# Fitting a nanobody to the aromatic and polar surface of a NUDIX hydrolase

The site on this NUDIX hydrolase from Pleomorphochaeta sp. posed a mixed chemical problem. Aromatic rings offered surfaces to bury, but they lay among charged side chains and glycine backbone groups, which are costly to strip of water unless a polar partner replaces it. The binder was a nanobody of 121 residues.

Target sequence: MKDCKGAAILIYKRKNDEIEVLLGKRKYFPNIGFWGIPGGKMEDKDNNNFEQTAKRECFEETGIEINNNLILLDEIRDNKFIWNTYVAQVDENTTNIFKEEVLESAWFNVKSLPSPLVDLLEDQIIRAKSIILNK

Starting binder sequence: QVQLVESGGGLVQAGGSLRLSCAASGFSISGYAAAWYRQAPGKEREWVAAIIARSGSPRYADSVKGRFTISRDNAKNTVYLQMNSLKPEDTAVYYCNVVRSVGTMIIDQYWGQGTQVTVSA

Predicted starting complex, target first:
């Protein structure tokens, strides 16, 4: 169980009163060609801290440094794994740098998401919109 | 006992076709994404094709698009790779891999032993 811990992070910004999320087209199996969010397996340097995992993976995959507090969106677990997904806001002028793990990345208006999305992500974005609008 | 076994490899002339099979036993492949990889002598293993677990959508490396087709038959617990218009550069040992994951994290996976494909000029 402990060996299968990981985290992901849905990055959003507001631009001209619209909500945009950062998505990347995955390069590697098992999600080749699907749009997803930064994330990955917890490493020892994360000190058993899921938020640290999410921030590290975000930086490694996008070049974006997250310094603000994260909001937990959901936790998916069973007897073999724990997977936490967070939401974080960045400044509207934030840009990303392409990294090795994605074919391409872009900001998408939540009303006009690309296809196909990795499993569960469409529902996660819908629920994240509710959290964002209540802030 | 959990096992993946590839079959269907062999010697074929350029322009020919082969169909590889990857039969699973001891578990159901229906919950797994499946992929084929290949490794030519002296080269690193490279990804060839994949079927994503839930949607069943196929994906292909650029070098094989339009020539190879990945498919699965959950009732037979088997993954297939139809290889058409074969070229000498397709010569390799072909490996089947099945993966169960959440997000980008792999929970478990299995590999087959490989099957040799040789394409003569």
């Amino acid at each position: 169980m402990k060996d299968c811990k990981g985290a992901a992070i849905l990055i959003y910004k507001r631009k001209n009163d619209e909500i945009e999320v950062l998505l990347g087209k995955r390069k590697y199996f098992p999600n080749i060609g699907f749009w997803g969010i930064p994330g990955g397996k917890m490493e020892d340097k994360d000190n058993n801290n899921f938020e640290q995992t999410a921030k590290r993976e975000c930086f490694e995959e996008t070049g974006i440094e997250i310094n603000n507090n994260l909001i937990l969106l959901d936790e998916i677990r069973d007897n073999k794994f724990i997977w936490n997904t967070y939401v974080a806001q960045v400044d509207e002028n934030t840009t990303n740098i392409f990294k090795e793990e994605v074919l391409e990345s872009a900001w998408f208006n939540v009303k006009s998401l690309p296809s196909p999305l990795v499993d569960l992500l469409e529902d996660q974005i819908i629920r994240a919109k509710s959290i964002i609008l209540n802030k | 006992q959990v096992q993946l076994v590839e079959s269907g490899g062999g010697l074929v002339q350029a322009g020919g076709s082969l169909r590889l099979s990857c039969a699973a036993s001891g578990f159901s492949i229906s919950g797994y994404a499946a992929a084929w990889y290949r490794q030519a002598p002296g080269k690193e293993r490279e990804w060839v094709a994949a079927i994503i677990a839930r949607s069943g959508s196929p994906r292909y490396a650029d070098s094989v698009k339009g020539r190879f087709t990945i498919s699965r038959d959950n009732a037979k617990n088997t993954v297939y790779l139809q290889m058409n218009s074969l070229k000498p550069e397709d010569t390799a040992v072909y490996y089947c891999n099945v993966v169960r994951s959440v997000g980008t994290m792999i929970i478990d996976q299995y590999w087959g032993q490989g099957t040799q494909v040789t394409v003569s000029a």

Residues are numbered sequentially along each chain, not by an antibody scheme. All structures and changes in binding were predicted computationally, and none was confirmed by measurement.

In the starting model, the binder's Ala33, Ala35, Ala50 and Val99 surrounded target Phe29. Framework Trp47 and CDR2 covered target Ile32 and Phe34, while CDR3 ran past target Gly39 and Gly40 to Lys80, Phe81 and Trp83. Each round edited the best design so far, called the reference, and was compared with it.

## Round 1: I52L/N97I/V99R

Modeling suggested that, upon I52L/N97I/V99R, the binder lost affinity for the target. In CDR2, Leu52 kept the contact with target Phe34 and reached Asp119. In CDR3, Ile97 met target Phe29 more fully than asparagine had, while Arg99 hydrogen-bonded to the Phe29 backbone but gave up valine's contact with Pro30.

Further along that loop, binder Gly103 and Thr104 lost hydrogen bonds to target Asn31 and Gly40, respectively. A long, charged residue in a nonpolar spot may have disturbed CDR3, though no edit was isolated. The starting design remained the reference.

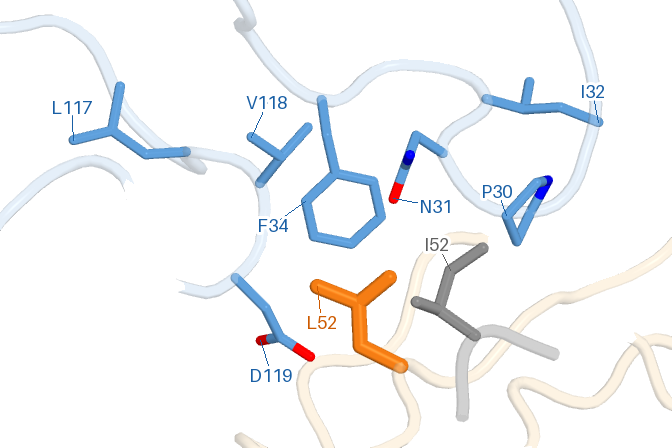
I52L near target Ile32, Phe34 and Asp119, with the old side chain gray, the new one orange and target residues blue. Only one of the repeated predictions is pictured each time, with dashes for its possible hydrogen bonds; the text follows the consensus of the predictions, so the two can differ.

## Round 2: A35Y/R100F/D108G

The A35Y/R100F/D108G change seemed to hurt predicted binding, and it was dropped. In CDR1, Tyr35 exchanged alanine's contact with target Phe29 for a hydrogen bond to Asn31 and contact with Phe34. In CDR3, Phe100 lay against target Phe81 and removed a positive charge from beside Lys80, but Gly108 forfeited the salt bridge to that lysine.

The binder also shifted, pulling its Ala33 and Ala50 off target Phe29 and its Trp47 off Ile32. The new aromatic contacts apparently did not repay these losses.

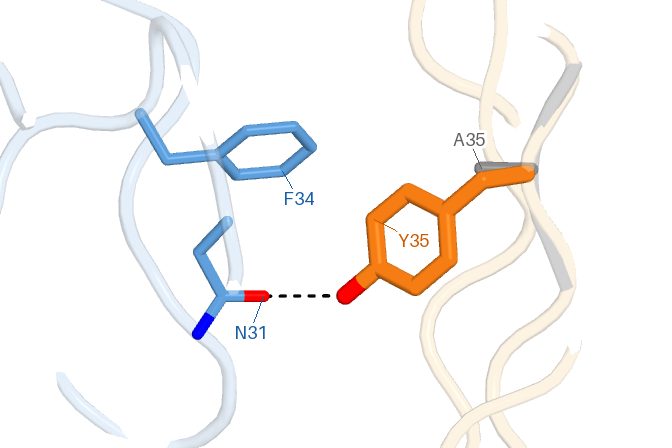
A35Y with target Asn31 and Phe34, the old binder superimposed on the new pose.

## Round 3: A35Y

In our computational screen, A35Y alone was predicted to weaken binding. Tyr35 again hydrogen-bonded to target Asn31, and again the binder moved. Its Ala33 and Ala50 left target Phe29, and its Arg59 lost a hydrogen bond to the Ile32 backbone.

The tyrosine was thus sufficient to displace the binder. The likely reason was that small side chains left room for the target's Phe29 ring, and a second ring competed for that space. Ala35 was retained.

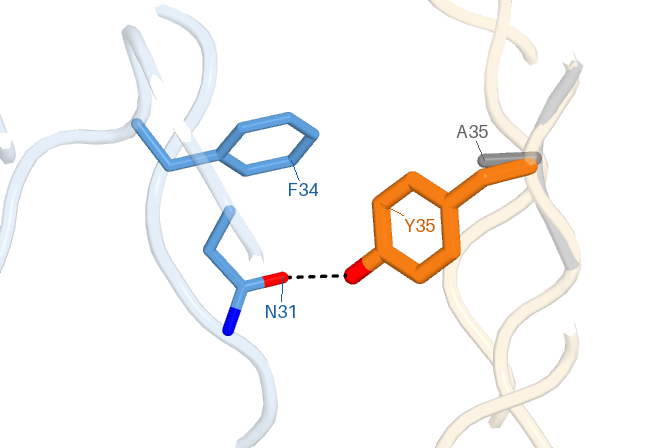
A35Y beside target Asn31 and Phe34, with the old binder overlaid on the new pose.

## Round 4: A35I/G103D

Once A35I/G103D was made, the predicted interaction was severely undermined, and the pair was discarded. The complex could not be modeled reliably, so no new contacts could be read from it.

In the reference, binder Ala35 touched target Phe29, and the backbone of CDR3 Gly103 hydrogen-bonded to target Asn31. Branched isoleucine could have crowded the ring, and aspartate could have restricted the loop or buried a charge. Either explanation remained conjecture.

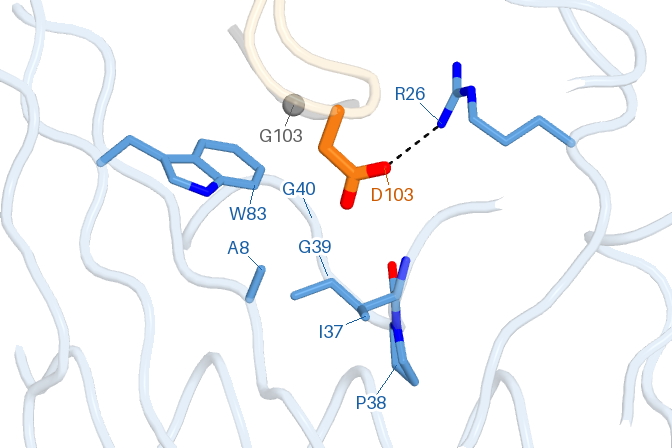
G103D with target Arg26, Ile37, Gly39, Gly40 and Trp83.

## Round 5: T104N

Versus the reference, the T104N variant was predicted to be the stronger binder. In CDR3, Thr104 had hydrogen-bonded to the backbone of target Gly39 and Gly40. Asn104 kept only the Gly39 bond, but settled against that glycine and added a hydrogen bond to target Glu61. Elsewhere, binder Arg100 formed a salt bridge with target Asp78.

An amide reaches further than threonine's hydroxyl and carries separate donor and acceptor groups, which plausibly suited this polar recess. The variant became the reference.

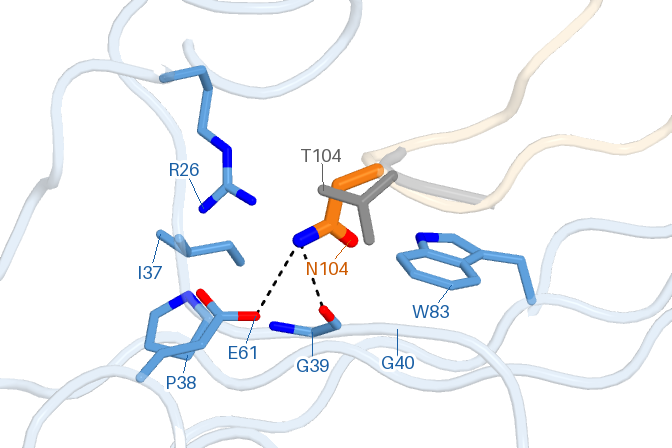
T104N among target Arg26, Gly39, Gly40 and Glu61.

## Round 6: A53G/S55A

After A53G/S55A, the binder showed a computed gain in affinity, and both CDR2 edits were carried forward. Ala53 had only grazed target Pro30 and Asp119, and Gly53 just brushed Asp119. Ala55 lacked even serine's faint contact with target Phe34.

The new contacts came from neighbors: binder Ile52 reached target Pro30, and binder Ser57 met Phe34. Trimming the loop may have let it seat more closely, although the two contributions could not be separated.

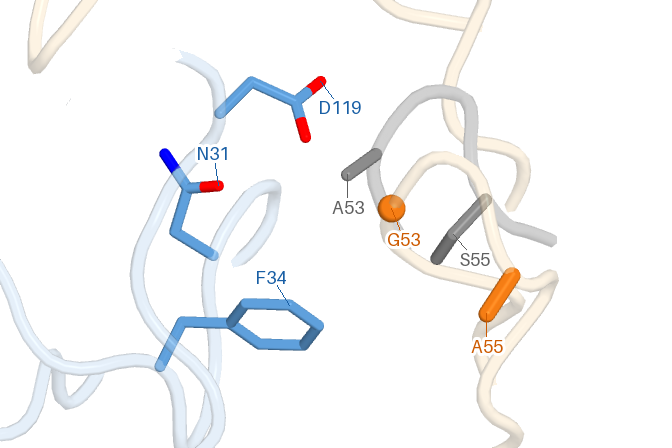
A53G and S55A near target Asn31, Phe34 and Asp119.

## Round 7: I52F/S101Y/N104L

Modeling suggested that I52F/S101Y/N104L cost the binder affinity. Phe52 reached target Phe29 but lost isoleucine's contacts with Asn31 and Ile32. In CDR3, Tyr101 leaned on target Pro30, which serine had hardly reached. Leu104 stayed against target Arg26 and Gly39 and added Trp83, but could not reproduce asparagine's hydrogen bonds.

Binder Ser57 also left target Phe34, Arg59 lost its bond to the Ile32 backbone, and Arg100 lost its salt bridge. Trading polar pairings for nonpolar bulk appeared unfavorable overall, and the reference stood.

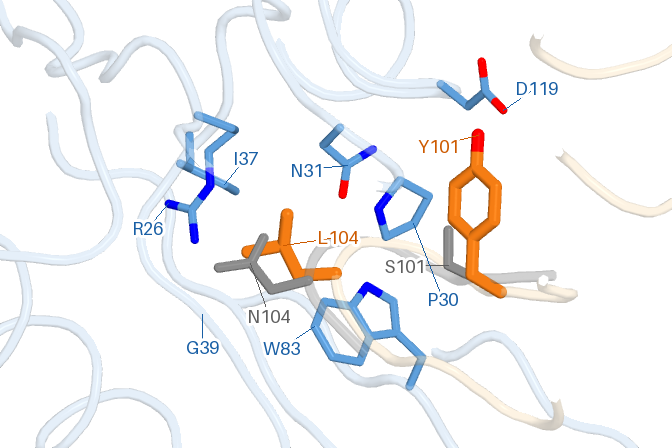
N104L and S101Y with target Arg26, Pro30, Gly39 and Trp83.

## Round 8: A33L/R100L/S101D

The A33L/R100L/S101D change seemed to hurt predicted binding badly and was not kept. In CDR1, Leu33 touched target Pro30 instead of Phe29. Leu100 gave up arginine's salt bridge to target Asp78 and made only glancing contact with Lys80 and Phe81. Asp101 met target Pro30 and hydrogen-bonded to Asn31.

In CDR2, Ile52 lost target Pro30 and Ile32, and Ser57 lost Phe34. Crowding near Phe29 and the missing ion pair were both credible causes.

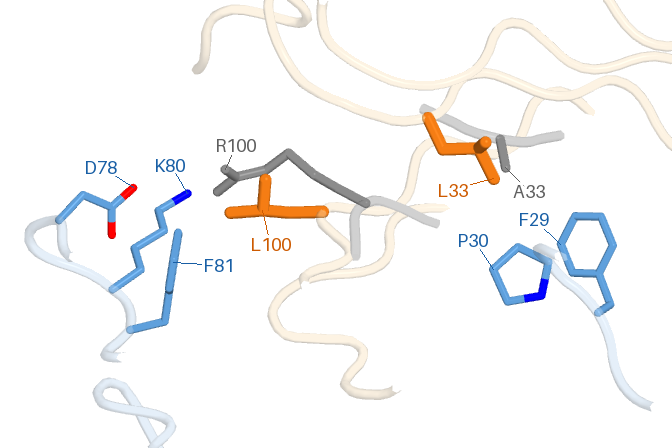
R100L and A33L with target Phe29, Pro30, Asp78, Lys80 and Phe81.

## Round 9: G53A/S57L

In our computational screen, G53A/S57L was predicted to weaken binding. Restoring alanine at binder position 53 removed a marginal contact with target Asp119. Leu57 kept serine's contact with target Phe34 and extended to Pro116.

These contacts did not explain the decline. Together with round 6, it was consistent with a preference for a compact CDR2, without proving that glycine mattered. Gly53 and Ser57 stayed.

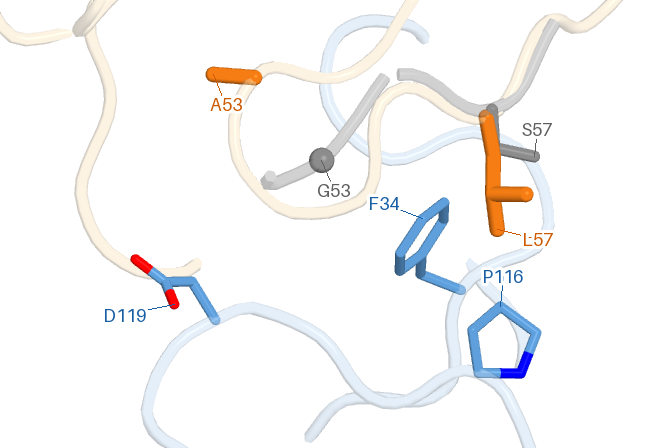
S57L and G53A near target Phe34, Pro116 and Asp119.

## Round 10: R54L/S101M

Once R54L/S101M was made, the modeled interaction was weakened, leaving the reference unchanged. In CDR2, Leu54 touched target Asp119 as arginine had, but offered the carboxylate no complementary charge. Met101 added contact with target Pro30.

CDR3 also changed partners. Gly103 lost its hydrogen bond to target Asn31, and Asn104 exchanged its bond to Glu61 for one to the Ile37 backbone. The altered charge or this rearrangement could have been responsible.

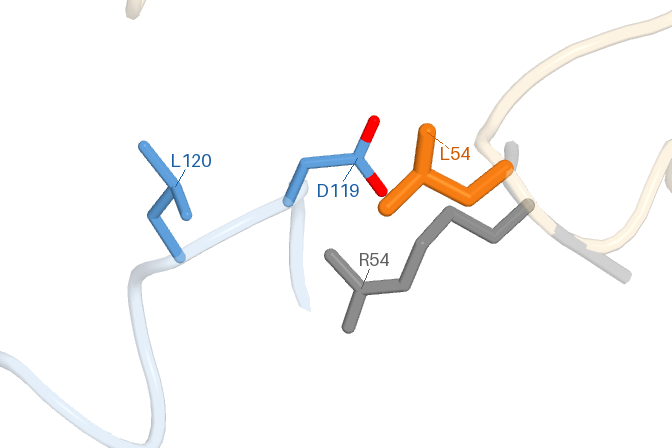
R54L beside target Asp119 and Leu120.

## Round 11: A33S/I107V/D108E

Versus the reference, A33S/I107V/D108E was probably the stronger binder in the models, and it became the new reference. Ser33 was small enough to preserve the contact with target Phe29, and Val107 still touched Phe81. The longer Glu108 kept the salt bridge to target Lys80 and also lay along its side chain.

Binder Ile106 gained target Pro30, and Arg100 no longer sat close to the like charge of Lys80. Better charge placement may have helped, though no edit was tested alone. Asn104 lost its bond to target Glu61, suggesting that this bond was dispensable.

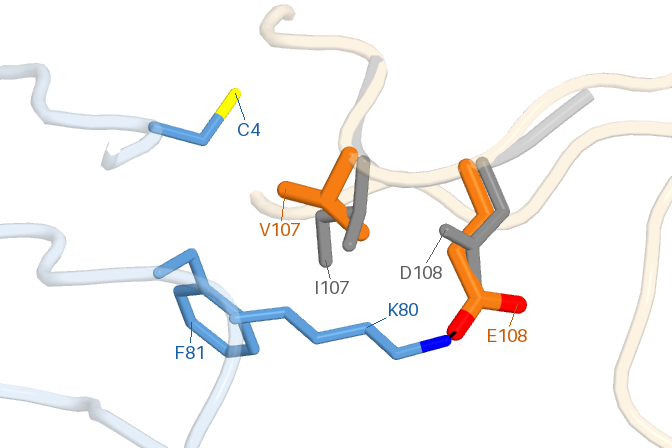
I107V and D108E near target Cys4, Lys80 and Phe81.

## Round 12: S101K

After S101K, the binder showed roughly the same predicted affinity as the reference. Serine had only skimmed target Pro30, whereas Lys101 touched Pro30 and Asn31, hydrogen-bonded to Asn31 and formed a salt bridge with Asp119. Binder Val99, however, lost its contact with Pro30.

That loss, plus the cost of desolvating and ordering a flexible lysine, may have canceled the gains. Ser101 was kept.

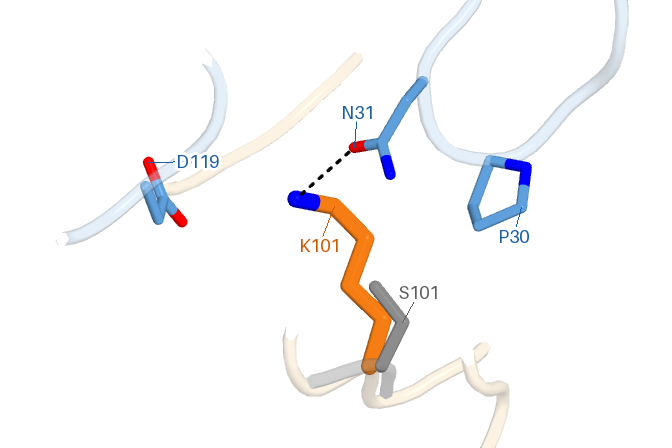
S101K with target Pro30, Asn31 and Asp119.

## Round 13: R59Q/M105D

Modeling suggested that, upon R59Q/M105D, the binder lost much of its affinity, and neither edit was adopted. In CDR2, Gln59 still touched target Ile32 but lost arginine's backbone hydrogen bond and its contact with Phe34. In CDR3, Met105 had stretched across target Cys4, Lys5, Gly6, Lys41 and Trp83. The shorter Asp105 reached Gly40, Lys41 and Trp83, with no salt bridge to the lysine.

Binder Asn104 also left target Gly39 and hydrogen-bonded to Arg26. Putting a carboxylate where methionine had fitted was probably costly, but the Arg59 losses could have mattered too.

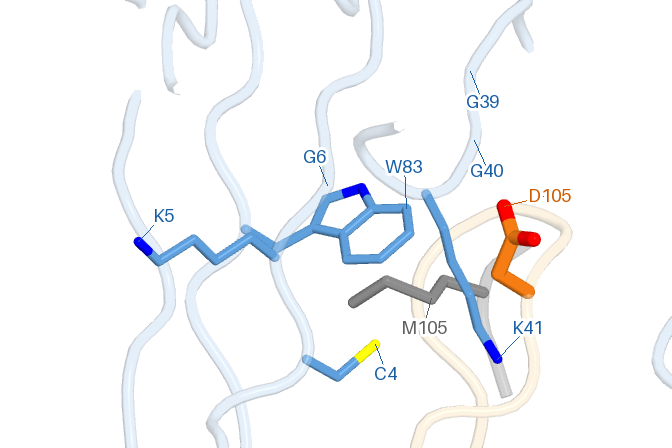
M105D among target Cys4, Lys5, Gly6, Gly40, Lys41 and Trp83.

## Round 14: A34L/V107F

The A34L/V107F change seemed to do considerable harm to predicted binding and was set aside. In CDR1, Leu34 had as little contact with target Phe29 as alanine had. Phe107 extended beyond valine's partner, target Phe81, to Cys4 and Lys80.

Meanwhile, binder Ser57 lost target Phe34, Arg59 lost its bond to Ile32, and Val99 lost Pro30. Arg100 again approached target Lys80. Such scattered effects suggested that the added bulk, within the nanobody or at the interface, had disturbed the overall fit.

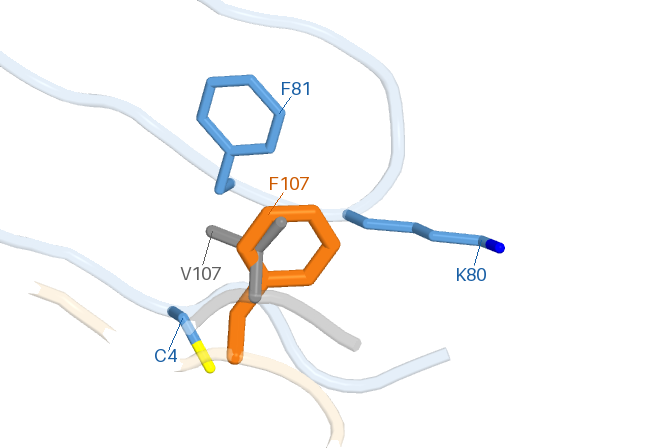
V107F against target Cys4, Lys80 and Phe81.

## Round 15: V102I

In our computational screen, V102I was predicted to leave binding about unchanged. Both CDR3 side chains rested against target Ile76, Phe81 and Trp83. This hydrophobic patch apparently accommodated the extra carbon without rewarding it, and Val102 was retained.

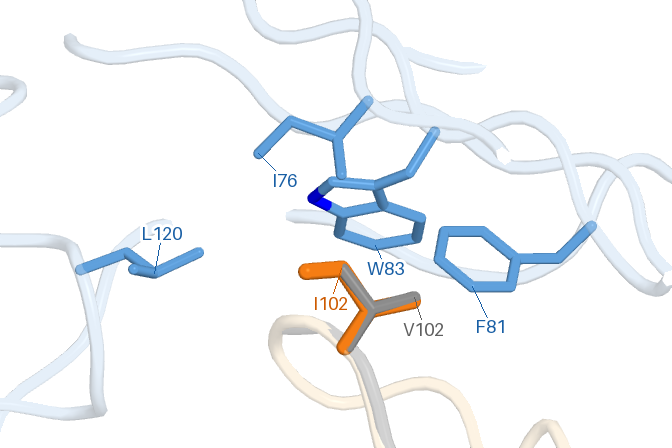
V102I with target Ile76, Phe81 and Trp83.

## What the predictions favored at this site

The best design was the reference from round 11, carrying A33S/A53G/S55A/T104N/I107V/D108E. It was predicted to bind far better than the starting design, and its interface was modeled with confidence.

Final binder sequence: QVQLVESGGGLVQAGGSLRLSCAASGFSISGYSAAWYRQAPGKEREWVAAIIGRAGSPRYADSVKGRFTISRDNAKNTVYLQMNSLKPEDTAVYYCNVVRSVGNMIVEQYWGQGTQVTVSA

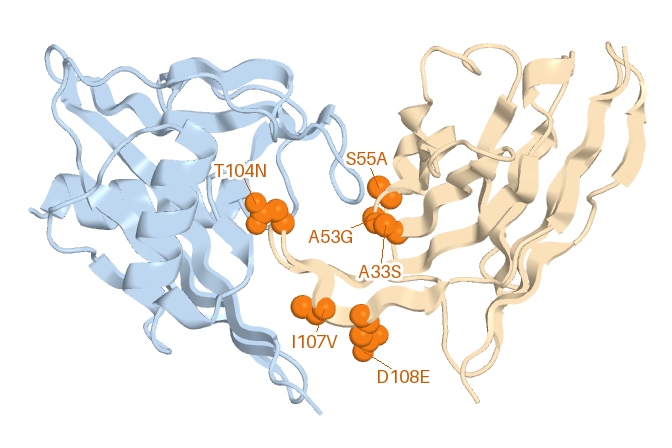
The final complex, with the target pale blue, the binder pale orange and side chains that differ from the start as orange spheres.

Around target Phe29, the predictions favored small residues at binder positions 33, 35 and 50, with Val99 covering Phe29 and Pro30. Target Ile32 and Phe34 were best served by Trp47 and a compact CDR2 presenting Ile52, Ser57 and Arg59, the last bonded to the Ile32 backbone.

In CDR3, the favored pattern matched the target's chemistry residue by residue. Valine or isoleucine at 102 covered target Ile76, Phe81 and Trp83, Met105 spanned Cys4 to Trp83, and Val107 met Phe81. Gly103 bonded to target Asn31, and asparagine at 104 suited the Gly39 backbone. Arg100 and Glu108 supplied opposite charges for target Asp78 and Lys80.

The predictions disfavored tyrosine at binder position 35 even on its own. With less certainty, because the edits came in groups, they argued against bulk at 33, 34, 57 or 107, acids at 103 or 105, and replacing polar partners with hydrocarbon. Added contacts were often no gain, and the designs that advanced used modest edits that preserved the fit around target Phe29.